# Shaping a nanobody against an LprI-like domain protein

The target is a bacterial protein containing a lysozyme inhibitor LprI-like N-terminal domain. The site is mostly helical, with nonpolar side chains lying among acidic and other polar ones.

Target sequence: MKCYPALLLLLATTAAQAGDDCNEPTTQAAMNICAMQDYARADAALNAAYKKLVSTLDKAQLGRLKTAQRAWIGFRDAQCDYEAGAYEGGSIAPLIHSGCLSTLTEQRTKALTALLDMP

Starting nanobody (VHH) sequence: QVQLVESGGGLVQPRGSLRLSCAASGFTSDLRIVSWYRQAPGKEREMVSTIVIKYGATNYSDSVKGRFTISRDNAKNTVYLHMNSLKPEDTAVYYCNARVLFGFPWGQGTQVTVSS

Co-folded model of the target and the binder:
């Protein structure tokens, strides 16, 4: 094994495990990154649920859903700015911001998915 | 709704140690952030320490860094404040506070008195 491949074969790849293990991040930087990844996944799930719901609507109901979604986005952004603002200047603030976005986005996805289950 | 109940306050000598507990009940799956605050007589309530439940990230005020440790027992839905090297200046009512999706519930507080 080359110098680089030999490091992979030692199975003592704790650095790779730490970079991949968002179940137990150990540094603030890793926690912030994992929270951003959680939000990215929550956002993708929301977009998927939204597109699915859109595909079931006529033009009038689509217009109403778009209006509701825009209002919700405004709420999400304002609420999470407020929440993170309590920690402004601290290294924890980006984590609190991403966590807030993720939580609100997951709740919105559940709400949109429930509408899909109601014909 | 999340309800918070503090316990573990009391009288302790300087350089002593004390552990406060903040027990959460109700819709504890909504529990996102738990903080300890304190209010000494004649002073404004001030933040002491914060823990972000999902990630375990912690934050401390400068006045307690190195002396206090915040931690969580997930199985018991309880957050602890381990207070070491206590000083008379740490005398206060200690409150826990949580951030949930739509609210900021407070506990009723527990008195910590560090005698001189």
């Amino acid at each position: 094994m080359k110098c680089y491949p030999a490091l992979l074969l030692l199975l003592a790849t704790t650095a790779a495990q730490a970079g991949d293990d968002c179940n137990e991040p150990t540094t603030q930087a890793a926690m912030n990154i994992c929270a951003m990844q959680d939000y990215a996944r929550a956002d993708a799930a929301l977009n998927a649920a939204y597109k699915k719901l859109v595909s079931t609507l006529d033009k009038a109901q689509l217009g109403r859903l778009k209006t509701a979604q825009r209002a919700w986005i405004g709420f999400r952004d304002a609420q999470c700015d407020y929440e993170a603002g309590a920690y402004e200047g601290g290294s924890i603030a980006p984590l609190i911001h991403s966590g807030c976005l993720s939580t609100l986005t997951e709740q919105r996805t559940k709400a949109l998915t429930a509408l899909l289950d109601m014909p | 709704q999340v309800q918070l109940v503090e316990s573990g306050g009391g009288l302790v000598q300087p350089r002593g140690s004390l552990r406060l507990s903040c027990a959460a009940s109700g819709f504890t799956s909504d529990l996102r952030i738990v903080s300890w605050y304190r209010q000494a007589p004649g002073k404004e309530r001030e933040m002491v320490s914060t823990i972000v439940i999902k990630y375990g990230a912690t934050n401390y005020s400068d006045s307690v860094k190195g002396r206090f440790t915040i931690s969580r027992d997930n199985a018991k839905n309880t957050v602890y404040l381990h207070m070491n090297s206590l000083k008379p200046e740490d005398t206060a009512v200690y409150y826990c506070n949580a951030r949930v999706l739509f609210g900021f519930p407070w506990g009723q507080g527990t008195q910590v008195t560090v005698s001189s």

Numbering runs sequentially along each chain, without an antibody scheme. All structures and outcomes here are computational predictions, and real binding may differ. Each variant is built on, and compared with, the working design, meaning the best one so far.

## CDR2 and the surface around target L95

The first variant changes T to F at position 50 and Y to M at position 55, both in CDR2. Together they are expected to reduce affinity greatly. In the starting design, binder T50 rests against target Y87 and hydrogen-bonds to it. Binder Y55 lies on target M31, A35 and L95 and hydrogen-bonds to target D38. Neither replacement has a hydroxyl, and the variant cannot be placed reliably on the target. Lost hydrogen bonds are a plausible cause, but either change could be responsible.

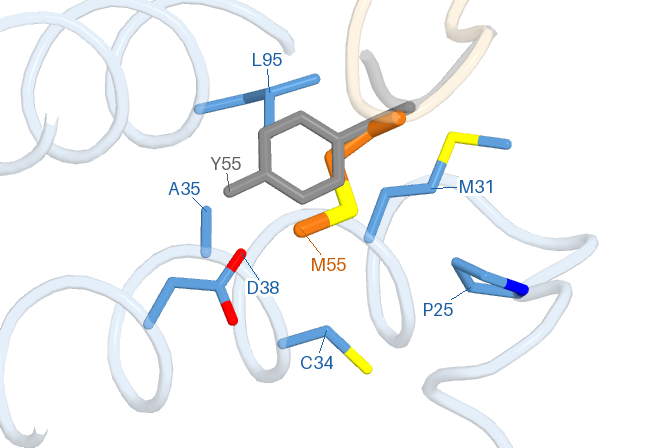
Y to M at binder position 55 is shown near target M31, A35, D38 and L95, with the old side chain gray, the new one orange and target residues blue. The close-ups each come from a single predicted structure, whose polar contacts are dashed; the text follows the consensus of the predictions, so the two can differ.

Changing Y to D at position 55 alone is expected to reduce affinity sharply. No dependable bound arrangement emerges. Aspartate lacks the ring that covers target M31, A35 and L95, and it would put a negative charge near target D38. It probably gives up nonpolar packing while turning a hydrogen bond into a repulsion.

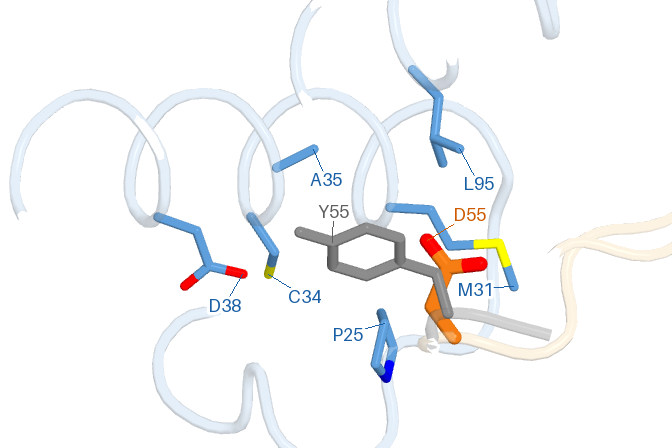
Y to D at binder position 55 is overlaid on the earlier pose, near target M31, A35, D38 and L95.

Nearby, A to D at position 57 is expected to reduce affinity by a wide margin. The binder's alanine sits against target I92 and L95, whereas the variant has no clear position on the target. Pressing a carboxylate against hydrocarbon strips away its water without supplying a polar partner, which likely explains the loss.

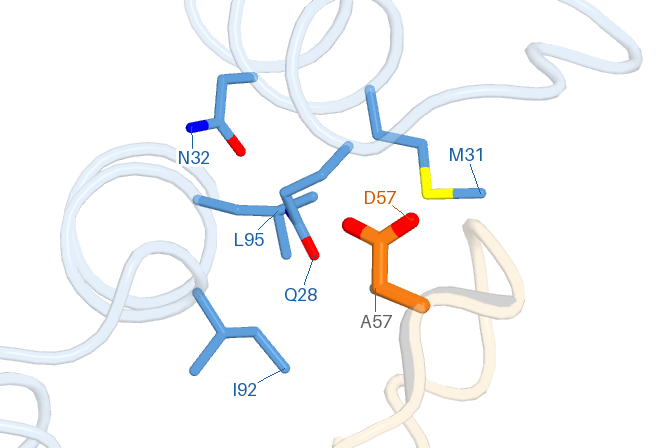
A to D at binder position 57 is overlaid on the earlier pose, near target M31, I92 and L95.

## The three loops and target E83 and Y87

The next variant combines S to G at position 29 and L to I at position 31, in CDR1, with V to A at position 100, in CDR3. It is expected to enhance affinity and becomes the working design. None of these residues touches the target consistently, before or after. The new contacts arise elsewhere: binder framework residue M47 meets target Y87, and binder Y55 reaches target P25. The loops may settle differently, but no single change can be credited.

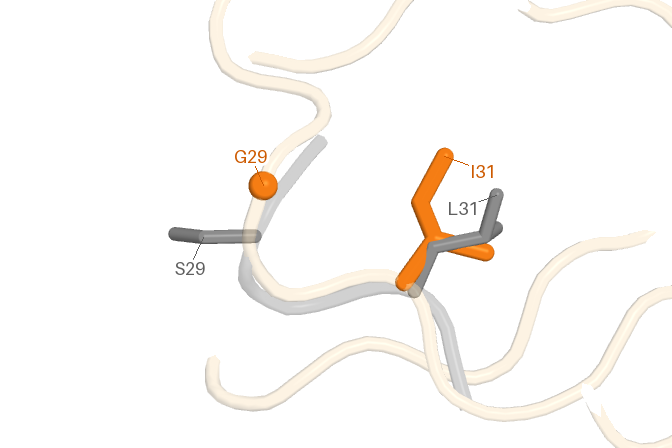
S to G at binder position 29 and L to I at position 31 are shown, with no target residue near enough to draw.

Three CDR2 changes, T to L at position 50, T to V at position 58 and N to M at position 59, are together expected to reduce affinity. Binder L50 still touches target Y87 but cannot supply threonine's hydrogen bond. Binder position 58 still grazes target I92, and position 59 still lies against target Y87 and I92. The newly gained contacts of binder M47 and Y55 disappear. Making this strand more hydrophobic seems to cost a specific polar interaction without finding new partners.

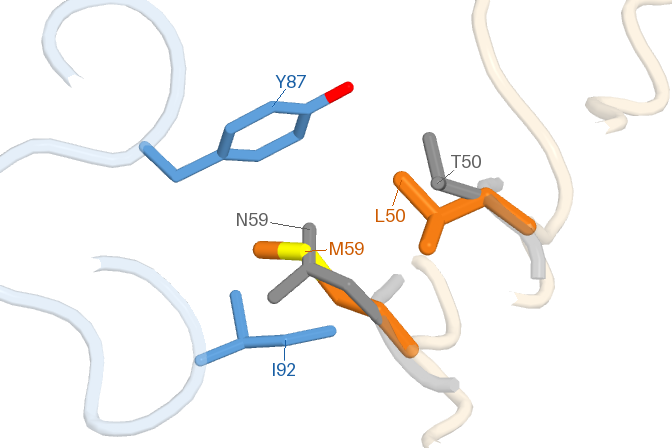
N to M at binder position 59 and T to L at position 50 appear beside target Y87 and I92.

In CDR1, R to P at position 32 is expected to enhance affinity, and the proline is carried forward. The arginine forms a salt bridge with target E83 and leans on target T103, while proline only brushes T103. Elsewhere, binder Y55 gains a hydrogen bond to the backbone of target C34, but binder V52 loses touch with target I96. Binder D30 and K54 also approach like charges, target E106 and R41 respectively. These contacts do not readily explain the gain. Proline restricts the backbone and may hold the loop in a useful shape.

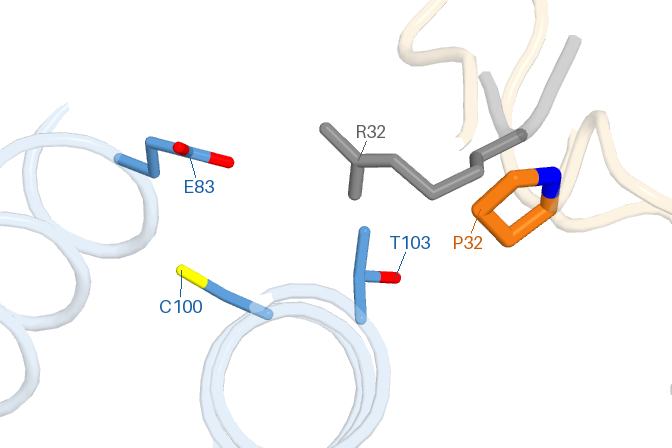
R to P at binder position 32 is shown with target E83, C100 and T103.

Another variant changes T to M at position 50, A to L at position 100 and F to L at position 104. It is expected to reduce affinity greatly. Binder M50 touches target Y87 and I92, but the hydrogen bond to Y87 is gone. In CDR3, binder A100 grazes target T103 and binder F104 rests on target E83, whereas neither leucine keeps a lasting contact. Binder Y55 also loses its bond to target C34. Both like-charge pairings are relieved, which apparently cannot offset these losses.

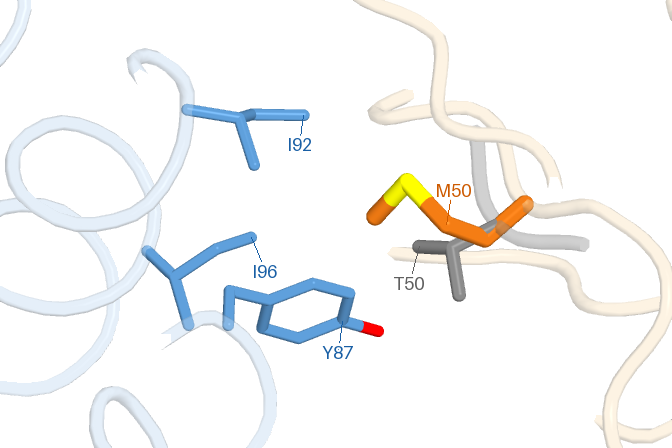
T to M at binder position 50 is shown with target Y87, I92 and I96.

## Across the site, from target D38 to Q107

Combining V to G at position 52, Y to M at position 55 and N to T at position 59 is expected to reduce affinity steeply. In the working design, binder Y55 spans target P25, M31, C34, A35 and L95, with hydrogen bonds to target D38 and the C34 backbone. Binder V52 also covers target L95, and binder N59 meets target Y87 and I92. The variant finds no convincing placement, perhaps because removing both the valine side chain and the tyrosine ring leaves this surface poorly covered.

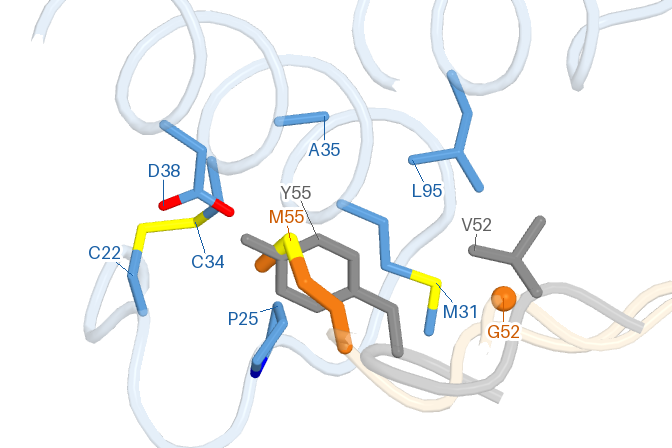
Y to M at binder position 55 and V to G at position 52 appear near target M31, C34, D38 and L95.

The next set is T to W at position 50, Y to M at position 55 and L to H at position 101. It is expected to reduce affinity severely, and its bound geometry is uncertain. Besides altering both CDR2 hydrogen-bonding residues, it replaces binder L101, which lies along target E106, Q107 and K110 and bonds to Q107 through its backbone. Leucine can suit such polar neighbors because their side chains have nonpolar stems. The separate cost of histidine is unknown.

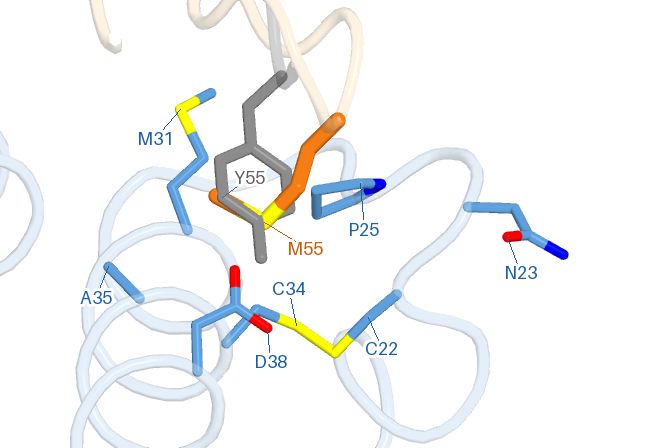
Y to M at binder position 55 is shown with target P25, M31, C34, A35 and D38.

A pair of changes, I to F at position 33 and R to F at position 99, is expected to reduce affinity. Binder F33 keeps the contact with target I96 and adds E83, while binder F99 touches target E83, C100, T103 and L104. Binder S35 also gains a hydrogen bond to target Y87. However, the salt bridge from binder R99 to target E83 is lost, and binder L101 gives up its backbone bond and its contacts with target E106 and K110. The added packing may not repay these losses, especially if it encloses a carboxylate without a countercharge.

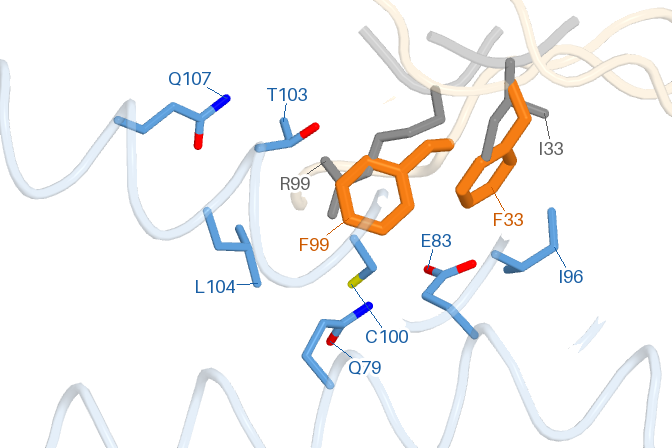
R to F at binder position 99 and I to F at position 33 appear among target E83, I96, C100, T103 and L104.

On its own, F to N at position 104 is expected to reduce affinity greatly. The binder's phenylalanine lies against target E83, and with asparagine the complex is no longer predicted reliably. That contact seems modest for so large an effect, so the ring may also support the shape of CDR3.

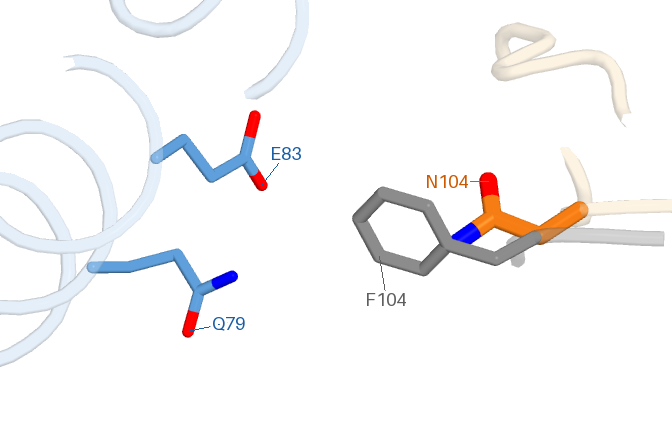
F to N at binder position 104 is shown with target Q79 and E83.

A variant with T to Y at position 50, Y to F at position 55 and L to G at position 101 is expected to reduce affinity sharply. It has no well-defined bound orientation. Binder F55 retains a ring but lacks the hydroxyl for hydrogen bonding, Y50 may crowd target Y87, and G101 has no side chain to lay along target E106, Q107 and K110. Because the changes come together, this does not isolate the value of the hydroxyl.

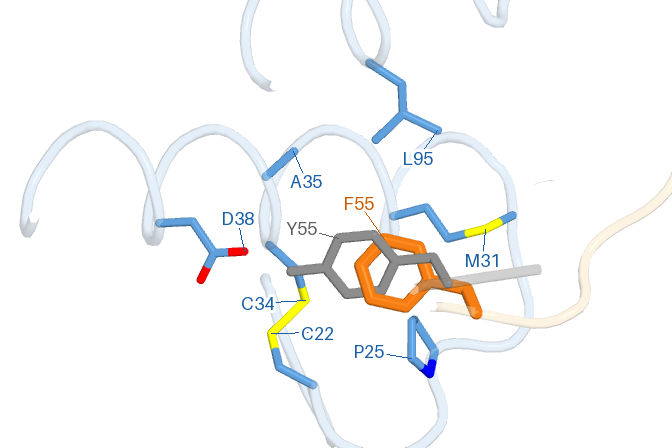
Y to F at binder position 55 is shown with target M31, C34, D38 and L95.

Changing N to S at position 59, L to A at position 101 and F to W at position 102 is expected to reduce affinity. Binder S59 keeps target I92 but no longer reaches Y87. Binder A101 preserves the backbone hydrogen bond to target Q107 but loses leucine's packing, and binder W102 does not maintain phenylalanine's contact with Q107. Thinner packing probably accounts for the result, even though the backbone bond survives.

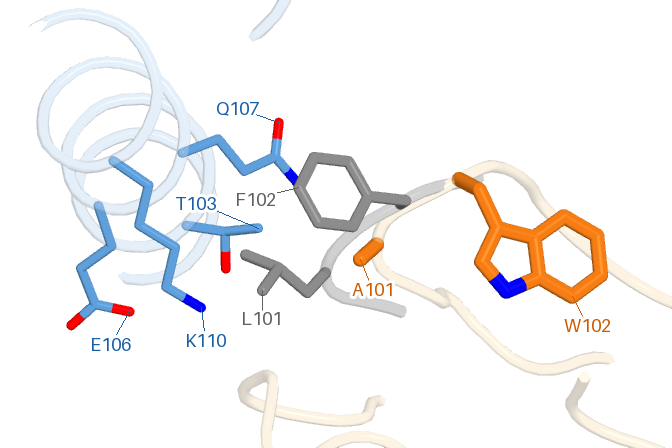
L to A at binder position 101 and F to W at position 102 appear near target T103, E106, Q107 and K110.

## The faces around target I92 and E83

A to D at position 57, now made in the current working design, is expected to reduce affinity greatly. Here the binder's alanine touches target I92, and the aspartate variant again cannot be positioned with confidence. The same outcome in two backgrounds supports the idea that this nonpolar spot is unsuited to a carboxylate.

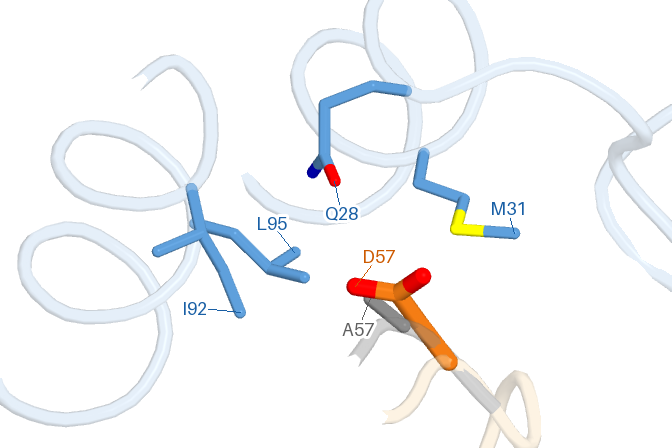
A to D at binder position 57 is shown with target Q28, M31, I92 and L95.

Pairing S to K at position 35 with R to Y at position 99 is expected to enhance affinity, and both changes enter the working design. Binder S35 only skims target Y87, but K35 takes over the salt bridge to target E83 from binder R99. Binder Y99 rests on E83 and hydrogen-bonds to both it and target Q79. Unlike the earlier variant with phenylalanine at 99, this pair adds a ring while keeping polar partners for the acid. That may be its advantage, although neither change is tested alone.

The surrounding contacts shift too. Binder I31 meets target A35, and binder D30 gains a backbone hydrogen bond to target E106 while its like-charge neighbor switches from E106 to target D38. Binder L101 loses its bond to target Q107 and its contact with K110.

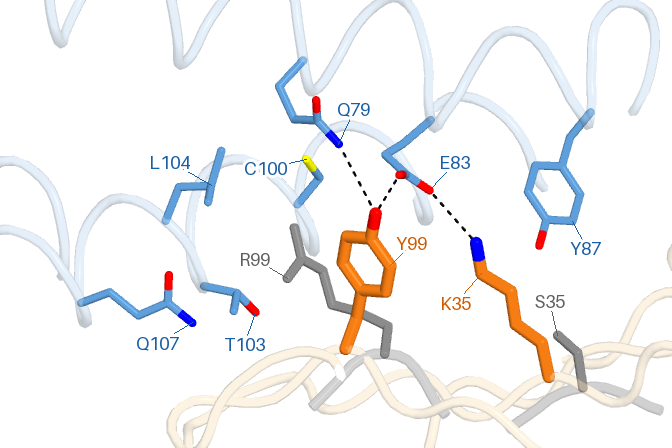
R to Y at binder position 99 and S to K at position 35 appear with target Q79, E83, Y87 and T103.

In CDR3, F to Y at position 102 is expected to leave affinity about the same, so the working design keeps phenylalanine. Neither residue has a persistent target contact in this background, and the added hydroxyl presumably finds no partner there.

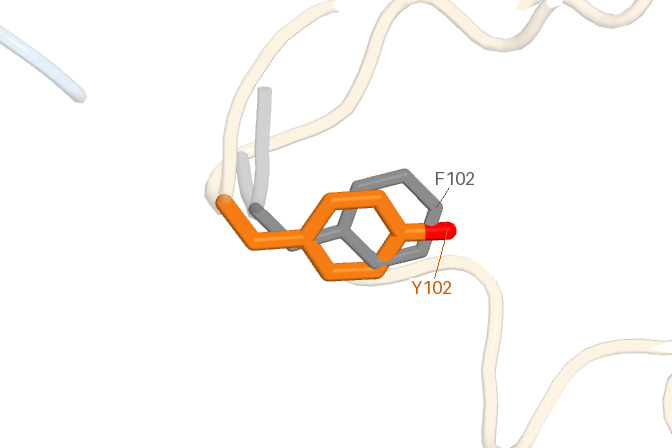
F to Y at binder position 102 is shown, with no target residue near enough to draw.

## The interface as a whole

The best design overall carries S to G at position 29, L to I at position 31, R to P at position 32, S to K at position 35, R to Y at position 99 and V to A at position 100. Together these changes are expected to enhance affinity greatly over the start, and the interface is predicted with confidence.

Final sequence: QVQLVESGGGLVQPRGSLRLSCAASGFTGDIPIVKWYRQAPGKEREMVSTIVIKYGATNYSDSVKGRFTISRDNAKNTVYLHMNSLKPEDTAVYYCNAYALFGFPWGQGTQVTVSS

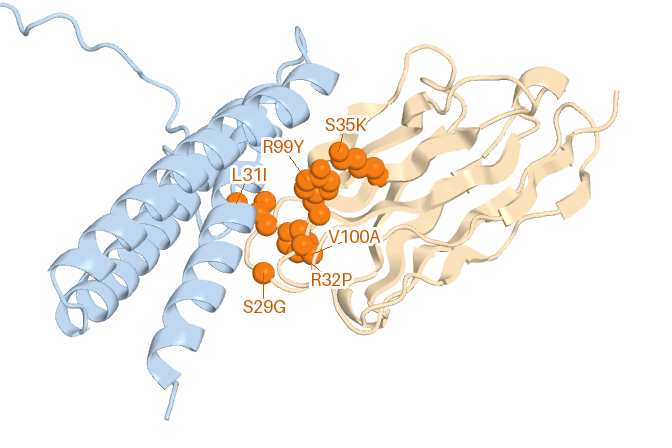
The whole final complex is shown with the target pale blue, the binder pale orange and side chains that differ from the start as orange spheres.

The predictions favor keeping CDR2 as it began. Tyrosine at binder position 55 covers the patch around target M31 and L95 while bonding to D38. Small, nonpolar alanine at 57 suits target I92, with binder V52 and N59 packing nearby. Threonine at 50 supplies a hydrogen bond to target Y87, although its replacements are only tested alongside other changes.

Around target E83, the predictions favor a positive charge together with a hydrogen-bonding ring, supplied by binder K35 and Y99. They also favor proline at binder position 32, flanked by isoleucines that lie on the target's helices, and substantial nonpolar side chains at 101 and 104, which end up against target Q107. The changes to avoid are aspartate at binder position 55 or 57, asparagine at 104, and combinations that trim packing side chains or trade hydrogen bonds and charge pairing for hydrophobic bulk alone.